Engineer: A tyrosine is the only aromatic residue at this site on the PD-(D/E)XK endonuclease-like domain-containing protein from a Candidatus Woesearchaeota archaeon. The target sequence is: MVGQQSEARLVNRWLAKFHRTDPQWTRVRLGQVANHKEAKMYSVILRWADAVFLHDGKIHIVEGKLRPAPGAFGQLELYAELIKVTPEFSQYKSWHVVQILLTPIVDLNMVEQAKKKGILYEVFNDF

The starting 64-residue minibinder is: QPVDFGLADWRNLYRALQKYARDGGKSFTDEDVRILKKAARYKDSEGEPRAARNIRKILRDHEQ

The predicted pose of the binder on its target:
Amino acid sequence: MVGQQSEARLVNRWLAKFHRTDPQWTRVRLGQVANHKEAKMYSVILRWADAVFLHDGKIHIVEGKLRPAPGAFGQLELYAELIKVTPEFSQYKSWHVVQILLTPIVDLNMVEQAKKKGILYEVFNDF
Amino acid sequence: QPVDFGLADWRNLYRALQKYARDGGKSFTDEDVRILKKAARYKDSEGEPRAARNIRKILRDHEQ
């Protein structure tokens, strides 16, 4: 079993359970892409946001991690900046952005770091 | 070994990739090279060897 497939299952099962009726997208490319070379590099190196969904007048960006690492916070923070310049989401430009780290693991140091950064730490293990 | 890769690192990586797309790395500064090397180590530490290899190819292209 490949870890990426398990992370996709984590995110998809969580969305199905808690946000089934919310507008949502998975594997979302964020930012402006000027040419084919940029698109290819972004898809391999930066990875796409695992999910984006709309709820309660806010736009939510989700990163699913089986084993959370501090780099996930930086990635979510970059995505929050990039979504503001992503043409596909331009109609939501004024919406407040919520950042979510979704994981089956309770890591108290990561919970505290998420709190300091205003990132929601969501635990989910039914996948 | 965990690699600390925060927002500033992600921003710098994004900008370095934009430079590479524009000019193949001709405009890379020492900082661009540094962040690409760090990003490759970070991707290795996350078990993403394909991403790490692609970053290292960018570094090789710059060296030409």

How does it sit?

Analyst: Its first helix lies across that tyrosine, target Y42, and the nearby M41, I45, L46 and L78, while its other helices touch the site's edges. Every structure and outcome here is computed, with no experiment to confirm it.

Engineer: If I introduce R11->Y and N54->S into the binder, does binding go down?

Analyst: Yes, it is predicted to drop. In the first helix, tyrosine touches target L78 and E81 but gives up arginine's salt bridge to E81. In the third, the shorter serine keeps target I45 and loses V44. Either loss could matter.

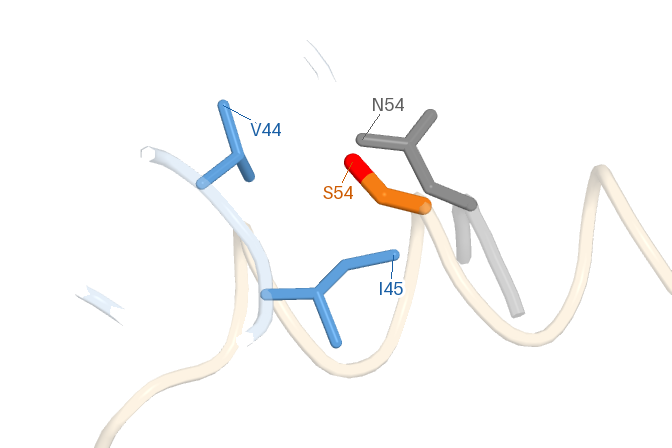
N54->S beside target V44 and I45, with the old side chain gray, the new one orange and target residues blue. Throughout, dashed lines are the polar contacts of just the one model drawn; the description keeps to bonds found in a majority of the models.

Engineer: What is the expected effect of Y14->L with N54->M?

Analyst: They are expected to enhance binding, and this becomes the best design so far. In the first helix, leucine retains target Y42 and L82 but loses L46. Methionine adds target M41 to V44 and I45, and binder K43 and A51 gain contacts on that patch. A long nonpolar side chain plausibly suits it, though neither substitution is tested alone.

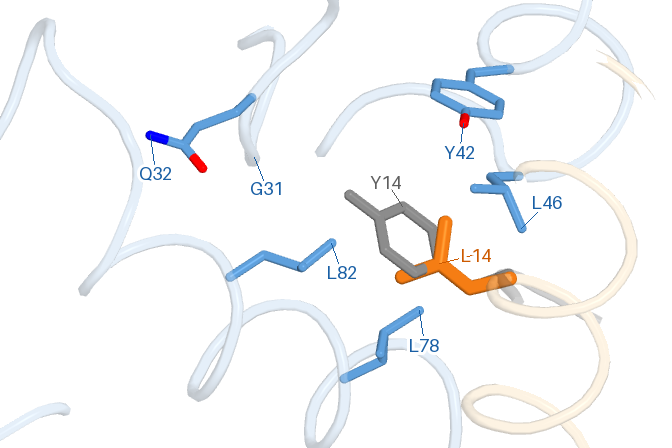
Y14->L among target Y42, L46, L78 and L82.

Engineer: Is F5->Y with R11->H a gain or a loss?

Analyst: Seemingly a loss in predicted binding. Either ring at loop position 5 only grazes target P70 and G71. Histidine hydrogen-bonds to target E81 but is mostly uncharged, so probably replaces the salt bridge poorly. Binder L17 also loses target L46.

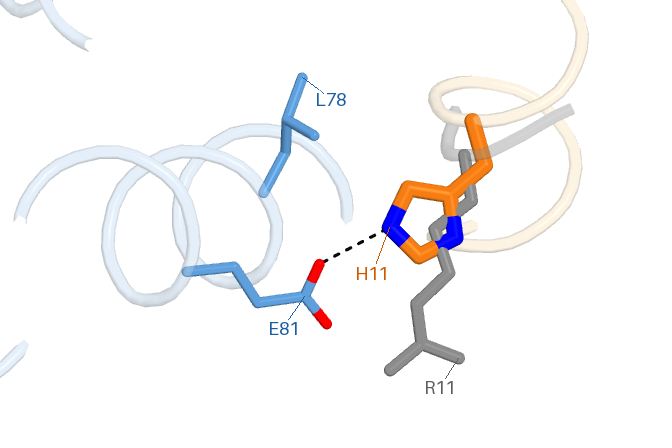
R11->H near target L78 and E81.

Engineer: Is W10->N with A51->I an upgrade over the best design so far?

Analyst: No, it is a large predicted downgrade. The first helix's tryptophan covers target L46, G74, Q75 and L78 and hydrogen-bonds to the G71 backbone, whereas asparagine keeps only L78. Position 51, in the third helix, moves from target V44 to I45. Losing the broad ring is the likelier cause, and new hydrogen bonds from binder Q18 do not compensate.

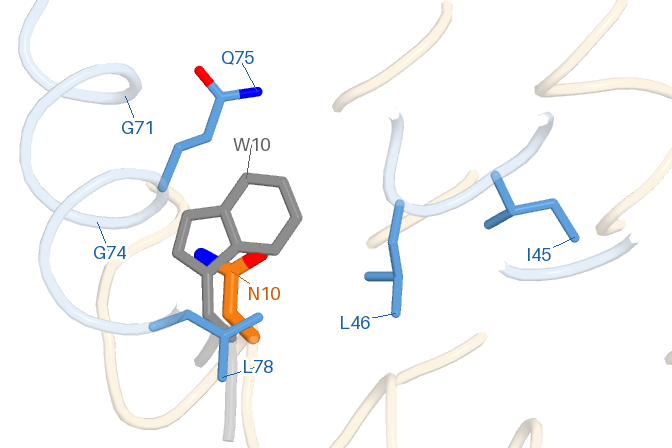
W10->N with target L46, G71, G74, Q75 and L78.

Engineer: I need to at least match the best design so far. Does R11->G with E48->I clear that bar?

Analyst: No, it is predicted to fall far short. The salt bridges from binder R11 to target E81 and from binder loop residue E48 to target R47 both disappear. Glycine may also loosen the first helix.

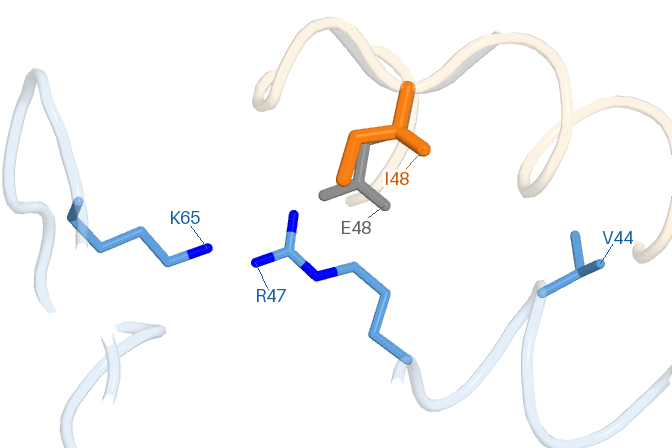
E48->I near target V44, R47 and K65.

Engineer: Evaluate L13->V with Y20->H: better, worse or equivalent?

Analyst: Much worse, as modelled. Both sit in the first helix. Leucine rests against target L46 and tyrosine against M41, while their smaller replacements merely brush I45 and M41. Binder W10 also loses its backbone hydrogen bond, so the helix may be less well seated.

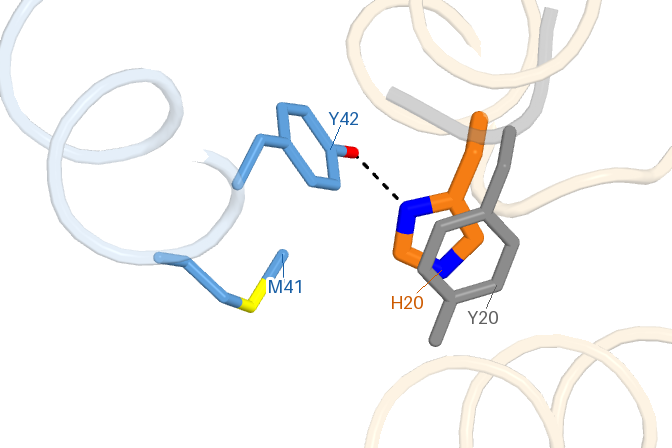
Y20->H beside target M41 and Y42.

Engineer: Does binding go down with L17->Y and R50->K?

Analyst: Yes, the predicted drop is steep. Leucine, in the first helix, nestles among target M41, Y42, I45 and L46. Tyrosine loses I45 and L46 and reaches to E38, hydrogen-bonding to its backbone. Lysine keeps the third helix's contact with target V44, so an oversized ring at 17 is the likelier problem.

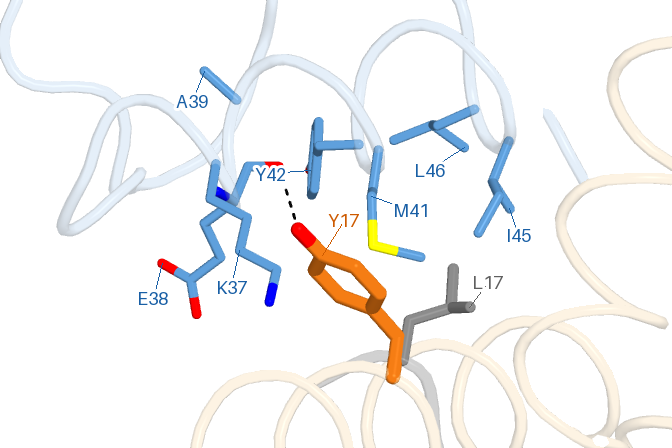
L17->Y among target E38, M41, Y42, I45 and L46.

Engineer: What should I expect from F5->I with I58->L?

Analyst: They are expected to diminish binding. Position 5 still skims target P70 and G71. In the third helix, leucine settles against target M41, where isoleucine only grazes M41 and I45. These contacts do not explain the decline.

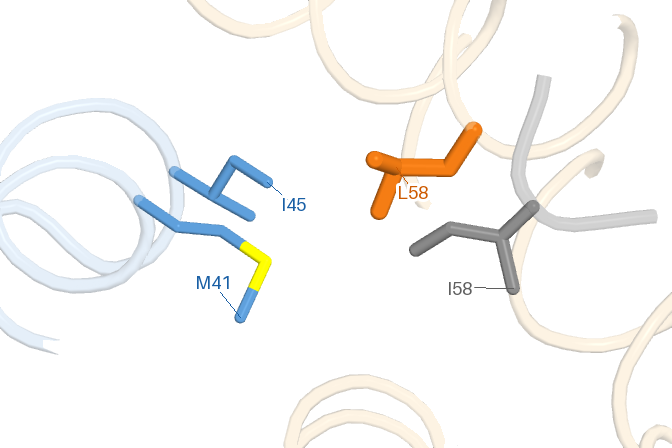
I58->L beside target M41 and I45.

Engineer: Do you see a gain or a loss from binder Y42->L with I58->V?

Analyst: Apparently a loss, going by the prediction. The binder's Y42, in its second helix, lies against target G71, and leucine makes no steady contact. Glycine leaves backbone exposed, which may suit a flat ring. Valine retains just a faint touch on target M41.

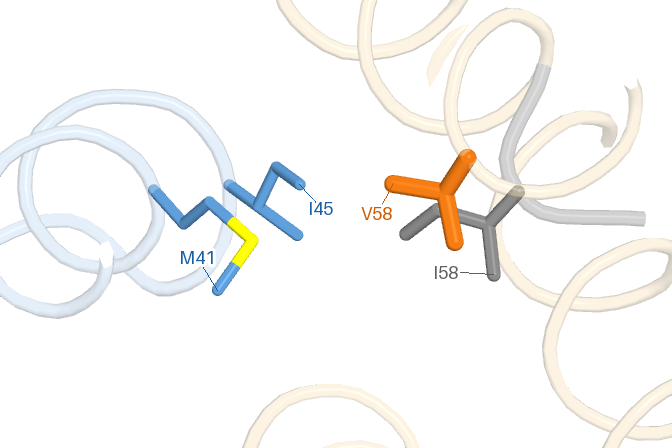
I58->V near target M41 and I45.

Engineer: Would R11->D with L17->F be an upgrade?

Analyst: No, it is a predicted downgrade. Aspartate loses the salt bridge and puts a like charge near target E81. Phenylalanine keeps target Y42 and I45 but loses M41 and L46, again suggesting that a ring fits poorly. Binder W10 gains target I45 but loses Q75 and its hydrogen bond to G71.

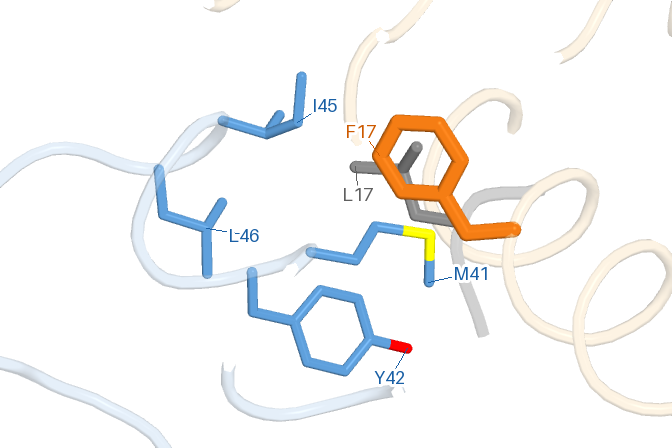
L17->F among target M41, Y42, I45 and L46.

Engineer: Does L7->E with L17->Y at least match the best design so far?

Analyst: No, it falls far short in the prediction, with no reliable placement on the target. Binder L7, early in the first helix, normally meets target E77 and L78, so glutamate could be repelled there. The tyrosine also appears in an earlier poor candidate, so both are suspect.

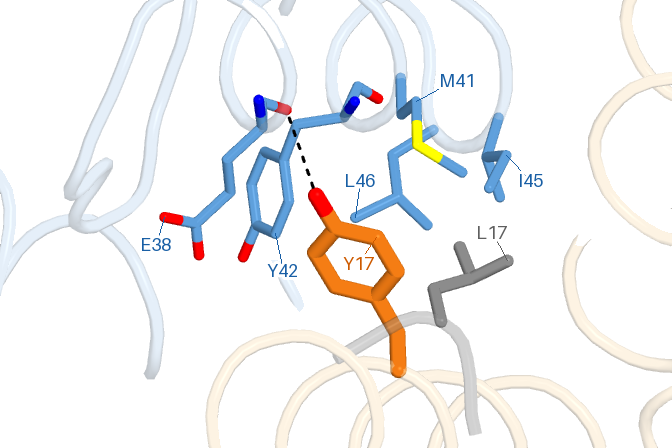
L17->Y with target E38, M41, Y42, I45 and L46.

Engineer: How does G24->I with binder Y42->F compare?

Analyst: It is a better binder as modelled, and becomes the best design so far. Loop position 24 has no steady target contact either way, and phenylalanine keeps the ring against target G71. Elsewhere, binder L7, Q18 and R22 gain target E81, Y42 and A34, respectively, while binder W10 loses its backbone hydrogen bond and L17 loses target L46. The substituted residues' own contacts do not explain the gain.

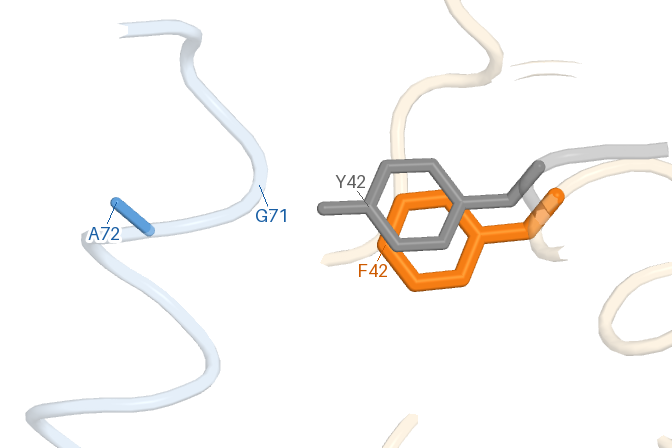
Binder Y42->F beside target G71 and A72.

Engineer: If I now introduce R22->Y and F42->N, does binding go down?

Analyst: Yes, it is predicted to fall sharply. At the end of the first helix, tyrosine keeps target A34 but turns the salt bridge with E38 into a hydrogen bond. Asparagine loses target G71, consistent with a preference for a ring there. Binder L7 also loses target E81.

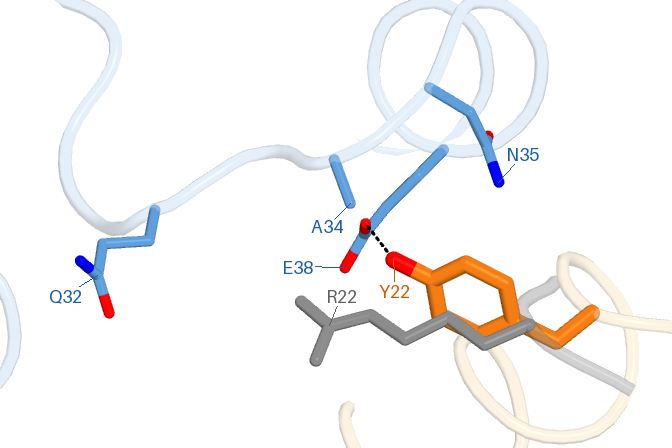
R22->Y near target A34, N35 and E38.

Engineer: What effect is expected from L14->A with Y20->H?

Analyst: They are expected to diminish binding greatly, and the binder's position becomes uncertain. In the best design so far, L14 touches target Y42, and Y20 now leans on target K37. Shrinking both probably removes too much support from the first helix.

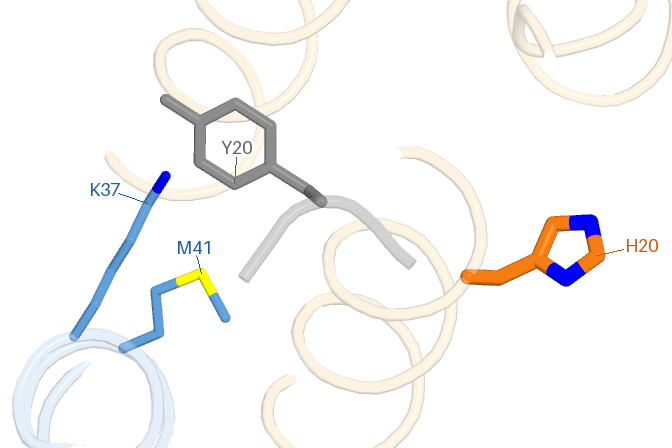
Y20->H near target K37 and M41, with the variant laid onto the earlier design's pose.

Engineer: Gain or loss for L13->D with R22->M?

Analyst: Seemingly a heavy loss in predicted binding, with no dependable pose. Binder L13 only brushes target I45, but aspartate would bring charge to a nonpolar patch. Methionine cannot keep arginine's salt bridge to target E38. Either could be responsible.

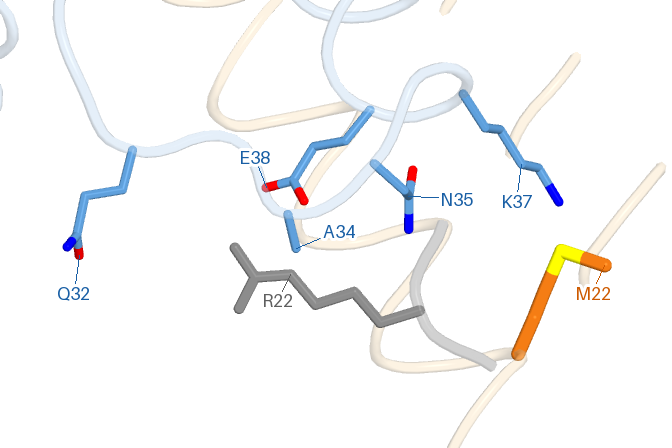
R22->M near target A34, K37 and E38, with the variant laid onto the earlier design's pose.

Engineer: Does G6->H with I55->S make an upgrade?

Analyst: No, it is a major predicted downgrade, and the complex is not confidently placed. Loop residue G6 just touches target G74, where histidine may lack room. Serine removes the nonpolar side chain that the third helix sets against target I45.

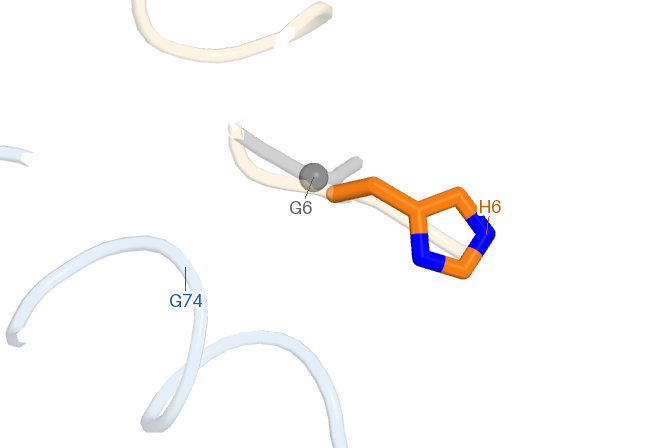
G6->H beside target G74.

Engineer: Does Y20->F with F42->L keep up with the best design so far?

Analyst: No, predicted binding falls well short. Position 20 moves from target K37 to M41, and leucine again fails to hold target G71. The pose shifts, and binder L7, Q18 and R22 lose their recently gained contacts. The missing hydroxyl and the missing ring could each contribute.

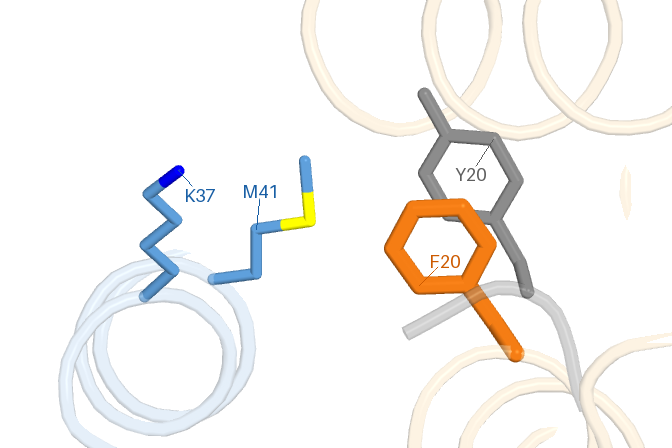
Y20->F between target K37 and M41.

Engineer: Which design comes out best overall?

Analyst: The one carrying Y14->L, G24->I, Y42->F and N54->M. It is predicted to bind far better than the start, with a confidently modelled interface. Its sequence is: QPVDFGLADWRNLLRALQKYARDIGKSFTDEDVRILKKAARFKDSEGEPRAARMIRKILRDHEQ

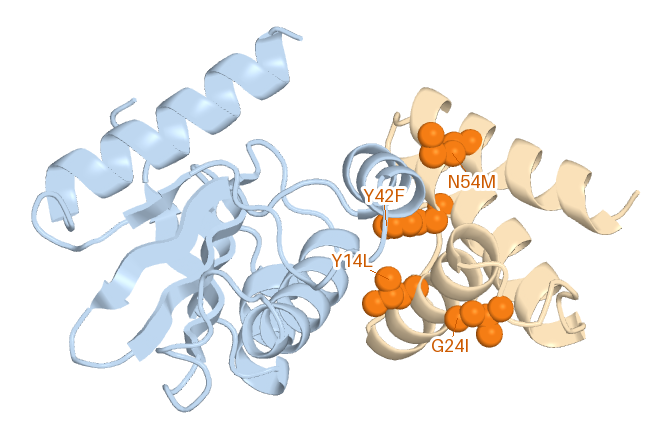
The final complex, with the target pale blue, the binder pale orange and side chains that differ from the start as orange spheres.

Engineer: So what does this target want from a binder?

Analyst: Since substitutions come in pairs, individual preferences are inferences. The predictions favor a nonpolar center: binder W10 over target L46, G74 and L78, leucines at 7, 14 and 17, and M54 and I55 against the patch formed by target M41, V44 and I45. They also favor tyrosine at binder position 20 and a ring at 42 against target G71. Around the rim, they favor opposite charges, pairing binder R11, R22 and E48 with target E81, E38 and R47.

Avoid aromatic side chains at binder position 17, small or polar replacements at 10, 13, 14 and 55, acidic residues at 7 and 11, and anything that breaks those salt bridges.